The target is UPF0102 protein DBX44_08940: MNERGRQGEDCAARFLERKGYRILARNYRTRFGEIDLIAQQGEFLAFVEVKTRTENGWGRPAEAVSAAKQRRILLAAQEYLQLVACEWQPRFDVVEIITARGVPFLPRQIHHLEDAFCLPQGW

The starting binder is a nanobody, numbered sequentially along its chain: EVQLVESGGGLVQPGRSLTLSCAASGFSFLLSVSGWYRQAPGKQRELVAAIFLRITRMADSVKGRFTISRDNAKNSIYLQMNSLRPEDTALYYCAADDLLEDEDYWGQGTQVTVSS

Predicted complex (target, then binder):
Amino acid sequence: MNERGRQGEDCAARFLERKGYRILARNYRTRFGEIDLIAQQGEFLAFVEVKTRTENGWGRPAEAVSAAKQRRILLAAQEYLQLVACEWQPRFDVVEIITARGVPFLPRQIHHLEDAFCLPQGW
Amino acid sequence: EVQLVESGGGLVQPGRSLTLSCAASGFSFLLSVSGWYRQAPGKQRELVAAIFLRITRMADSVKGRFTISRDNAKNSIYLQMNSLRPEDTALYYCAADDLLEDEDYWGQGTQVTVSS
């Protein structure tokens, strides 16, 4: 993972903590995929994908998590839930960090997309 | 060879209940998104219910009446259908998407007919 990716994940983790989430894991890796952040608040256990992009002058929509990436996240989450006994309801989130142009890393906006996907496309 | 075998369909009166079962061989529901689709004559096939982990999805038309469950020990999924209506008459298919192999599997279907 490059420096910009690491900075984005740190930023997202701090953002989620300020919202009242407890960070349970970072960069959770399995044979099938990786989850950037695993965070808990209330009744929910959020499996979080962090996306960092540079702002532009056009209202470019947030890039969706690809179907292939979604499959890998689902498989990794399944492994986590088999190993960690808990009663929390799984949820799959995206945290999008929009950074300023022309500088190494300066967050301008952070969007937390709760329940960004649930089941693979077609279900 | 992967097989999905549905059972439990039949002819029932409105307001009654049925439980559909789907047993899998040759793969495991644990690493799959699975569920039930139905197709009435002259209509497109539609999702009825899906399950993955502790996440379920129910079609709006069956919410509150149908529930889906999975039994990992029996490698089976179930559709409990309560308060059946004539509109629920259809051929019901068990289906699974094997997330690891990226393959879809379908059963042959079991008929549910709701009429007085």
């Amino acid at each position: 993972m490059n420096e910009r990716g690491r900075q984005g994940e740190d930023c997202a983790a701090r953002f989620l903590e300020r919202k009242g989430y407890r960070i349970l894991a970072r960069n959770y890796r399995t044979r099938f995929g990786e989850i950037d952040l695993i965070a808990q608040q209330g009744e929910f256990l959020a499996f979080v994908e962090v996306k960092t992009r540079t702002e532009n002058g056009w209202g470019r929509p947030a890039e969706a998590v690809s179907a292939a990436k979604q499959r890998r996240i689902l498989l990794a989450a399944q492994e986590y839930l088999q190993l960690v006994a808990c009663e929390w309801q799984p949820r799959f989130d995206v945290v999008e960090i929009i950074t300023a142009r022309g500088v190494p890393f300066l967050p301008r906006q952070i969007h937390h997309l709760e329940d960004a996907f649930c089941l693979p496309q077609g279900w | 060879e992967v097989q999905l075998v549905e059972s439990g369909g039949g002819l029932v009166q409105p307001g009654r209940s049925l439980t559909l079962s789907c047993a899998a061989s040759g793969f495991s529901f644990l690493l799959s998104v699975s569920g039930w689709y139905r197709q009435a004559p002259g209509k497109q096939r539609e999702l009825v219910a899906a399950i993955f982990l502790r996440i379920t999805r129910m079609a709006d038309s069956v919410k509150g009446r149908f529930t889906i469950s999975r039994d990992n020990a029996k490698n089976s999924i179930y559709l409990q259908m309560n308060s059946l209506r004539p509109e629920d008459t259809a051929l019901y298919y068990c289906a699974a998407d094997d997330l690891l192999e990226d393959e879809d599997y379908w059963g042959q279907g079991t008929q549910v007919t709701v009429s007085s």

Every structure here, and every verdict on whether a change helps, harms or maintains binding, comes from calculation rather than measurement.

We begin with L99P, in the binder's CDR3, where Leu99 rests against the target's helical residues Arg71, Leu74 and Leu75. The mutation is predicted to be severely damaging. The mutant cannot be placed reliably on the target, but proline probably both shortens the hydrophobic reach and constrains the loop. The starting design remains the incumbent, our best so far.

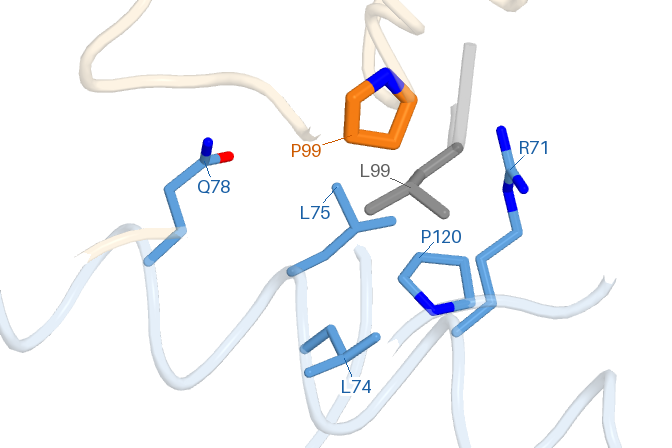
L99P near target Arg71, Leu74 and Leu75, with the old side chain gray, the new one orange and the target's residues blue. Here and below, any dashes link polar atoms that lie close in one sampled model; only those that persist from model to model count as bonds in the text.

R54S takes us to CDR2. The binder's Arg54 hydrogen-bonds to the backbone of target Trp88, bonds through its own backbone to target Gln89, and lies against target Pro90. The calculation strongly disfavors serine. No dependable complex emerges, and serine is presumably too short to grip this edge of a target strand.

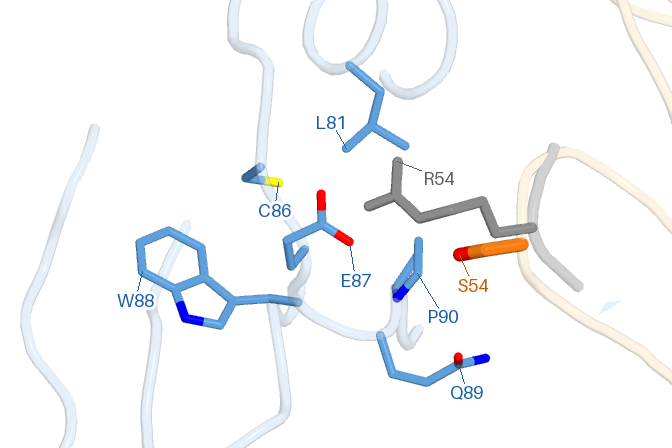
R54S beside target Trp88, Gln89 and Pro90.

R57L+L100M alters two binder loops. Arg57 in CDR2 leans on target Trp123 and hydrogen-bonds to its backbone, while Leu100 in CDR3 touches target Phe32. The pair ranks far worse. With no trustworthy structure, we cannot divide the blame from this mutant alone.

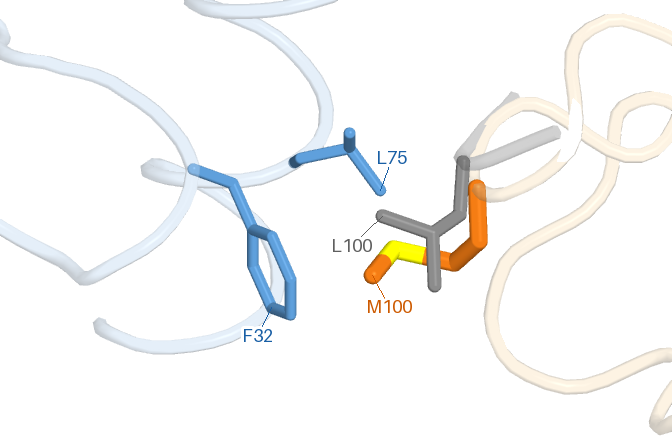
L100M, laid onto the incumbent's pose, near target Phe32 and Leu75.

In CDR1, L31N replaces a leucine that lies against target Gln78. It is predicted to be tolerated, with no real gain, so the incumbent stays. The asparagine hydrogen-bonds to the same glutamine, and binder Leu100 picks up target Leu75. A polar contact seems to serve about as well as a greasy one here.

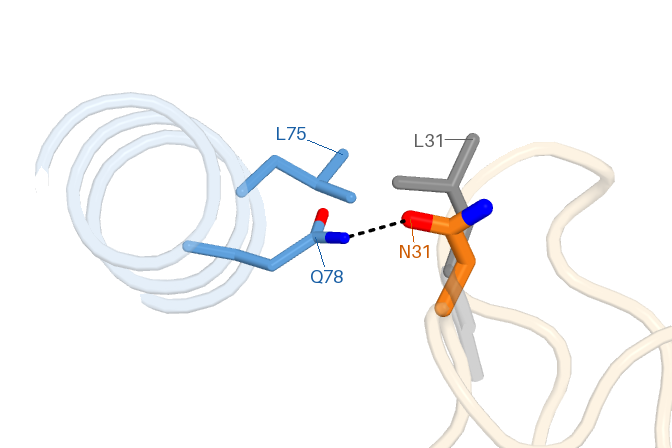
L31N with target Leu75 and Gln78.

Now consider R57L by itself, replacing the arginine that holds target Trp123. It is predicted to weaken binding greatly. The model finds no convincing arrangement, which suggests that leucine cannot stand in for arginine's length and polar tip. This mutation could account for the earlier pair's result, leaving the effect of L100M unknown.

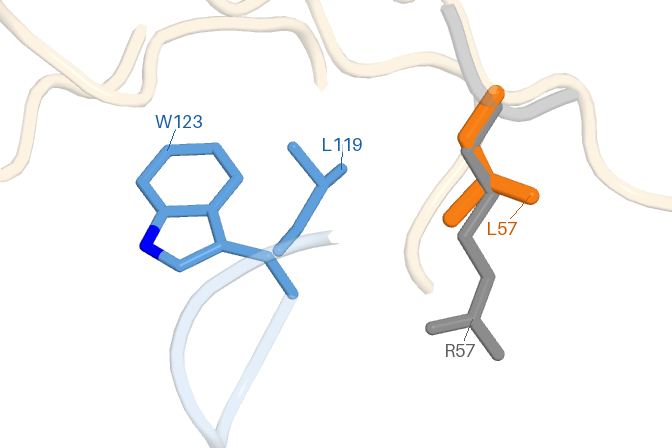
R57L, superimposed on the incumbent's pose, near target Leu119 and Trp123.

V33Y changes a CDR1 valine that nestles among Leu119, Pro120 and Trp123 in the target's tail. The mutant ranks far worse. Its placement is uncertain, but a rigid aromatic ring may be too bulky for this space.

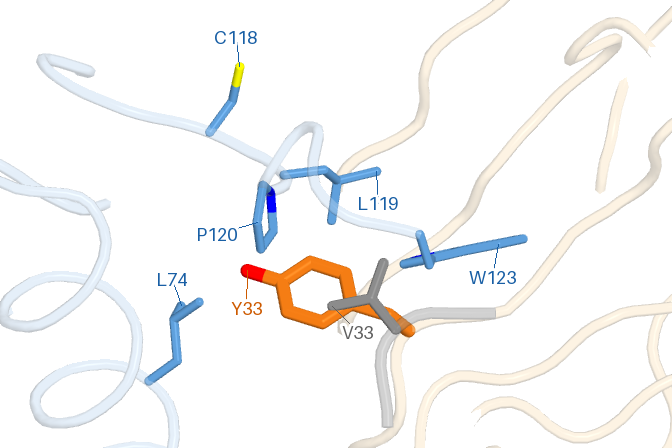
V33Y among target Leu74, Leu119, Pro120 and Trp123.

A95V+D98W enlarges two CDR3 residues: Ala95, which grazes target Trp123, and Asp98, which grazes target Arg71. The calculation disfavors the combination. There is no reliable geometry to explain why, though either larger side chain might disturb the loop's shape.

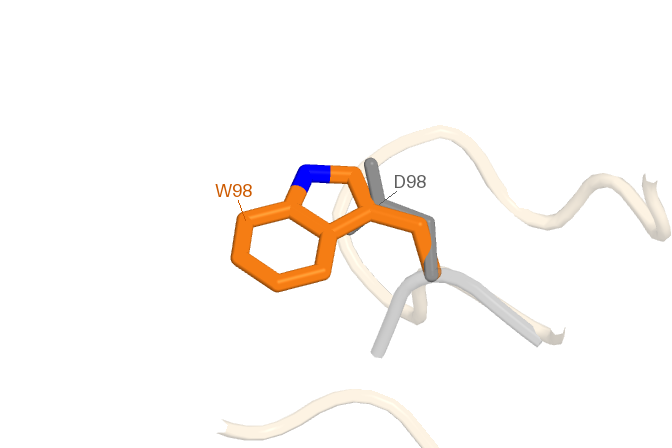
D98W, laid onto the incumbent's pose, with no target residue near enough to draw.

L99I+L100V exchanges the binder leucines that cover the target's Arg71, Leu74, Leu75 and Phe32. This is predicted to be damaging. Binder Val100 still meets target Phe32, and binder Phe52 gains target Leu119, but binder Ile99 loses target Leu74. Branching close to the backbone may fit this surface less well, although the two mutations are not separated.

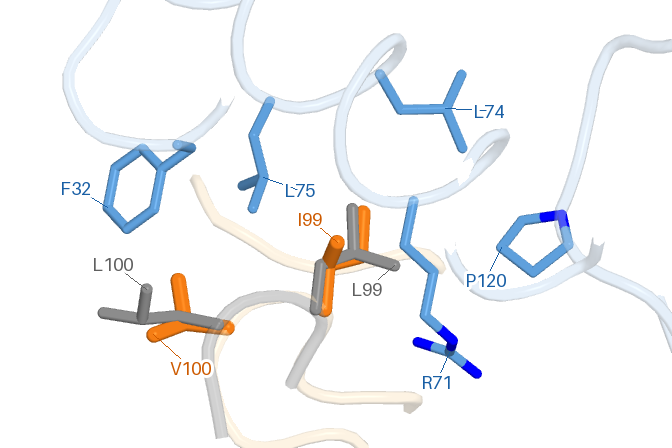
L99I+L100V facing target Phe32, Arg71, Leu74 and Leu75.

With L31R, a charged residue replaces the CDR1 leucine next to target Gln78. The mutant ranks about level and is not kept. The arginine only brushes that glutamine, so this position appears undemanding.

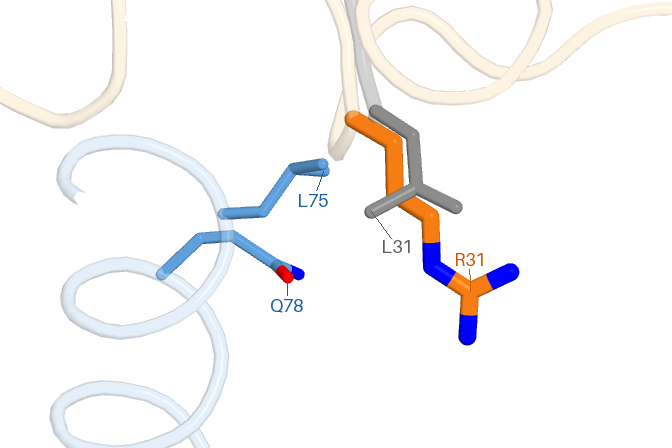
L31R alongside target Leu75 and Gln78.

F52Y+L99V involves two binder residues that share target Leu74: Phe52 in CDR2, and Leu99, which also meets target Arg71 and Leu75. Together the mutations are predicted to weaken binding. No clear docking results. A hydroxyl in a hydrophobic spot, a shorter CDR3 side chain, or both could be responsible.

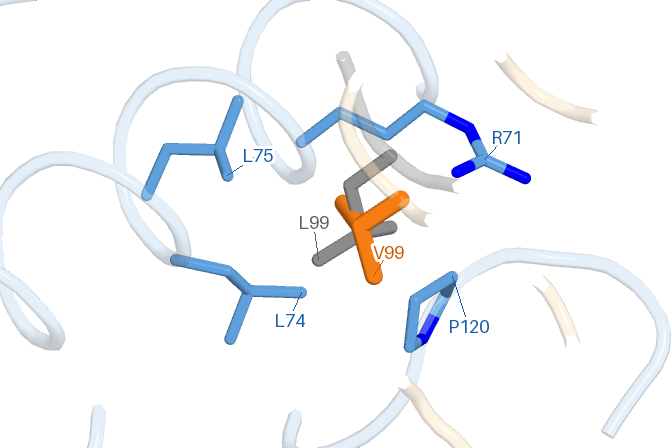
L99V opposite target Arg71, Leu74 and Leu75.

V33I adds a carbon to the valine beside target Leu119, Pro120 and Trp123. It is predicted to be tolerated, without displacing the incumbent. Isoleucine keeps the same partners, which probably explains the tie.

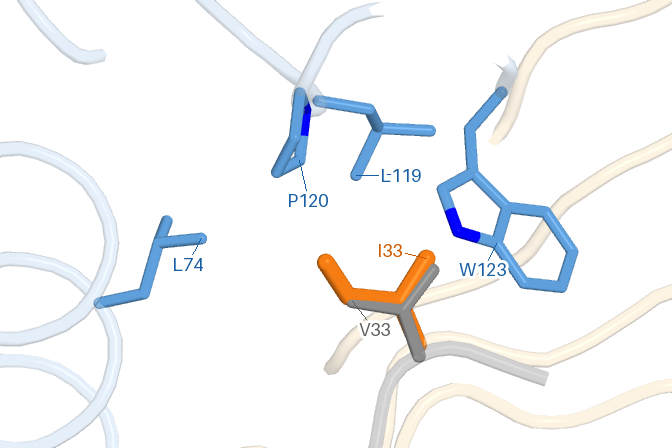
V33I amid target Leu74, Leu119, Pro120 and Trp123.

V33M puts a longer, unbranched chain in place of that same valine against the target's tail. The calculation favors it, and it becomes the incumbent. Methionine keeps target Leu119 and trades the other tail contacts for target Leu74. Binder Phe52 gains target Phe92 and Cys118, and binder Ala50 gains target Leu119, while binder Arg57 loses its bond to target Trp123. A flexible chain spanning helix and tail may seat the binder more snugly.

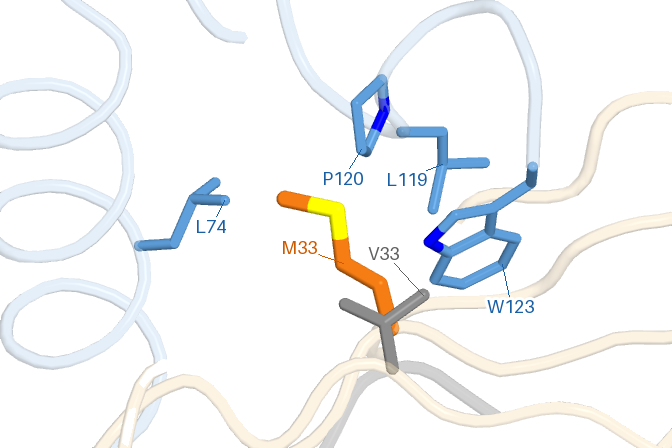
V33M with target Leu74, Leu119, Pro120 and Trp123.

On this background comes R57K. The binder's Arg57 now forms a salt bridge with target Asp115 and lies along target Leu119. Lysine ranks worse. It retains the leucine contact but not the bridge, and binder Phe52 loses target Cys118, although backbone hydrogen bonds from binder Leu30 and Leu99 appear. Positive charge alone seems insufficient, perhaps because arginine's broad tip offers more ways to hydrogen-bond.

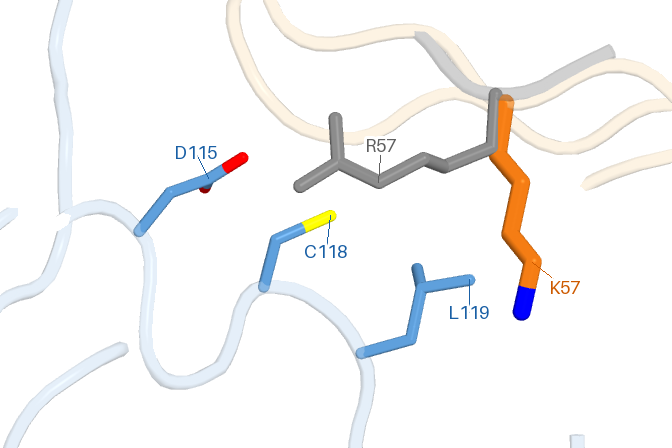
R57K near target Asp115, Cys118 and Leu119.

M33I+E101R replaces the methionine touching target Leu74 and Leu119, along with a CDR3 glutamate that has no lasting target contact. The pair is predicted to be advantageous, and both mutations carry forward. Binder Ile33 touches target Leu74 and Trp123, while binder Arg101 finds no regular partner. Binder Arg57 swaps its salt bridge for a hydrogen bond to the backbone of target Leu119. These contacts do not clearly explain the gain. Since V33I alone ties with the start, the charge reversal may be helping indirectly.

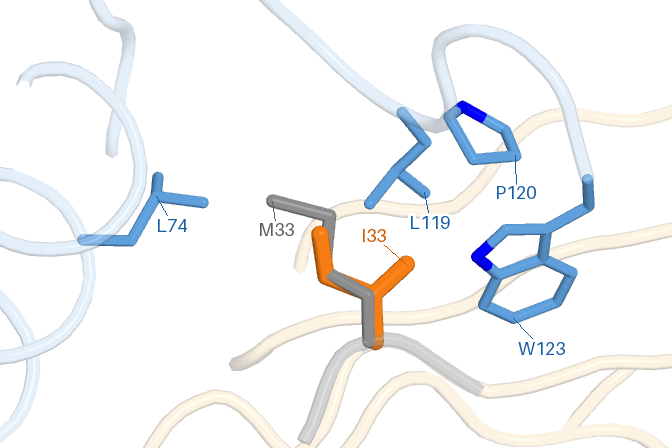
M33I surrounded by target Leu74, Leu119, Pro120 and Trp123.

In S34M+D97L, the binder's Ser34 in CDR1 starts out just skimming target Trp123, and its Asp97 in CDR3 rests against that ring. The ranking is essentially unchanged, as is the incumbent. Binder Met34 remains peripheral, while binder Leu97 adds target Pro120. Among other shifts, binder Ile33 loses target Leu74 and binder Phe52 loses target Phe92, so gains and losses may cancel.

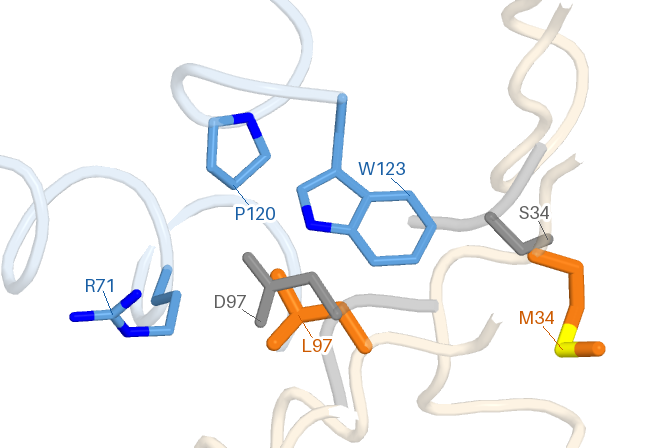
S34M+D97L near target Arg71, Pro120 and Trp123.

L30N+I55Y combines changes in CDR1 and CDR2. Binder Leu30 lightly contacts target Gln78 and Gln82, whereas binder Ile55 sits against target Pro90, Phe92 and Leu119. The calculation heavily disfavors this mutant, and no credible complex is obtained. Tyrosine could crowd the hydrophobic patch, but the asparagine may contribute too.

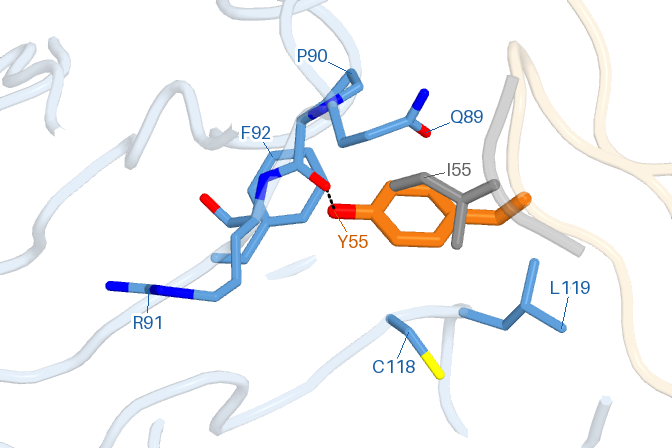
I55Y beside target Pro90, Phe92, Cys118 and Leu119.

S34M+D97F revisits the binder's serine and aspartate near target Trp123, this time introducing an aromatic ring. It is predicted to be neutral and is not adopted. Binder Phe97 reaches target Arg71, Pro120 and Trp123, while binder Met34 hardly engages. Again binder Ile33 and Phe52 give up target Leu74 and Phe92, respectively, suggesting that contact is merely redistributed.

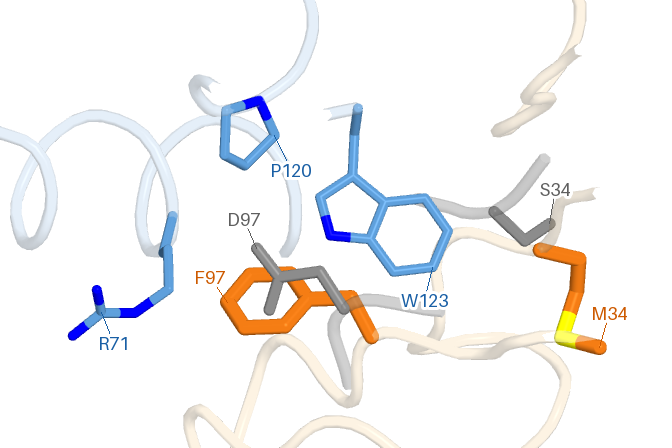
S34M+D97F with target Arg71, Pro120 and Trp123.

L30S+I33V shrinks two CDR1 residues: the leucine at the fringe of target Gln78 and Gln82, and the isoleucine between target Leu74 and Trp123. It is predicted to weaken binding sharply. Binder Ser30 bonds through its backbone to target Gln78, and binder Val33 touches target Pro120 and Trp123 but misses Leu74. Binder Tyr37 and Arg57 lose hydrogen bonds to the target's tail, and binder Phe52 loses target Phe92. The interface seems to loosen broadly, though neither mutation can be singled out.

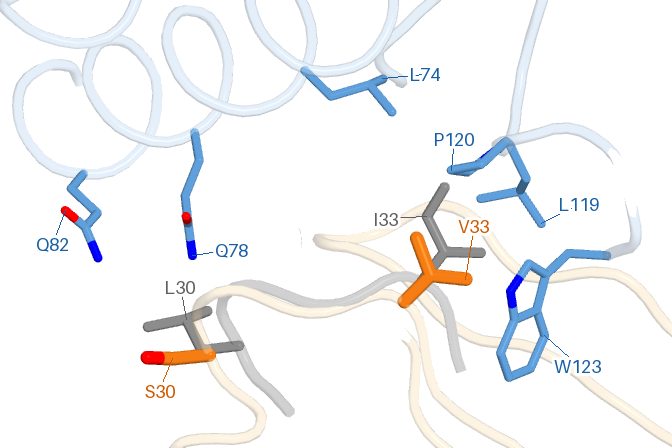
L30S+I33V near target Leu74, Gln78, Pro120 and Trp123.

G35Y places a large ring at a CDR1 glycine that scarcely reaches target Trp123. It is predicted to strengthen binding and becomes the incumbent. Binder Tyr35 lies against target Pro120. Binder Ile33 and Tyr37 release target Trp123, while binder Arg57 takes up that ring, regains its salt bridge with target Asp115 and hydrogen-bonds to the backbone of target Pro120. The tyrosine plausibly fills vacant space and settles the target's tail against CDR2.

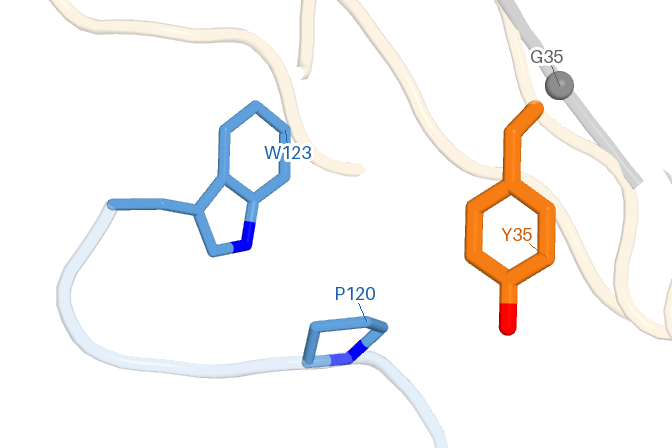
G35Y next to target Pro120 and Trp123.

The best design overall carries V33I+G35Y+E101R, ranks far better than the start and has a confidently predicted interface: EVQLVESGGGLVQPGRSLTLSCAASGFSFLLSISYWYRQAPGKQRELVAAIFLRITRMADSVKGRFTISRDNAKNSIYLQMNSLRPEDTALYYCAADDLLRDEDYWGQGTQVTVSS

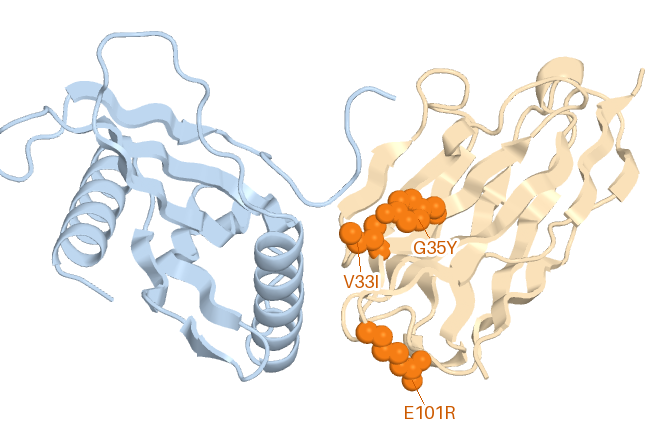
The final complex, with the target pale blue, the binder pale orange and the side chains of V33I+G35Y+E101R as orange spheres.

So what does this target want? The predictions favor a hydrophobic surface that spans its helix, strand and tail. On the binder, that means Leu99 against target Arg71, Leu74 and Leu75, with Phe52, Leu53 and Ile55 gathered around target Phe92. Binder position 33 suits an aliphatic chain such as isoleucine or methionine, preferably reaching target Leu74, and position 35 suits a tyrosine against target Pro120. The polar anchors are the binder's arginines: Arg54 at the backbone around target Trp88, and Arg57 at target Asp115 and the tail. Binder Arg101 may help without direct contact.

Binder position 31 accepts varied chemistry, and positions 34 and 97 together accept larger hydrophobic residues without benefit. The predictions argue against replacing either anchoring arginine, against proline at binder position 99 and against tyrosine at 33. From paired mutations alone, they also counsel caution with branching near the backbone at 99 and 100, tyrosine at 52 or 55, small polar residues at 30, and extra bulk at 95 and 98.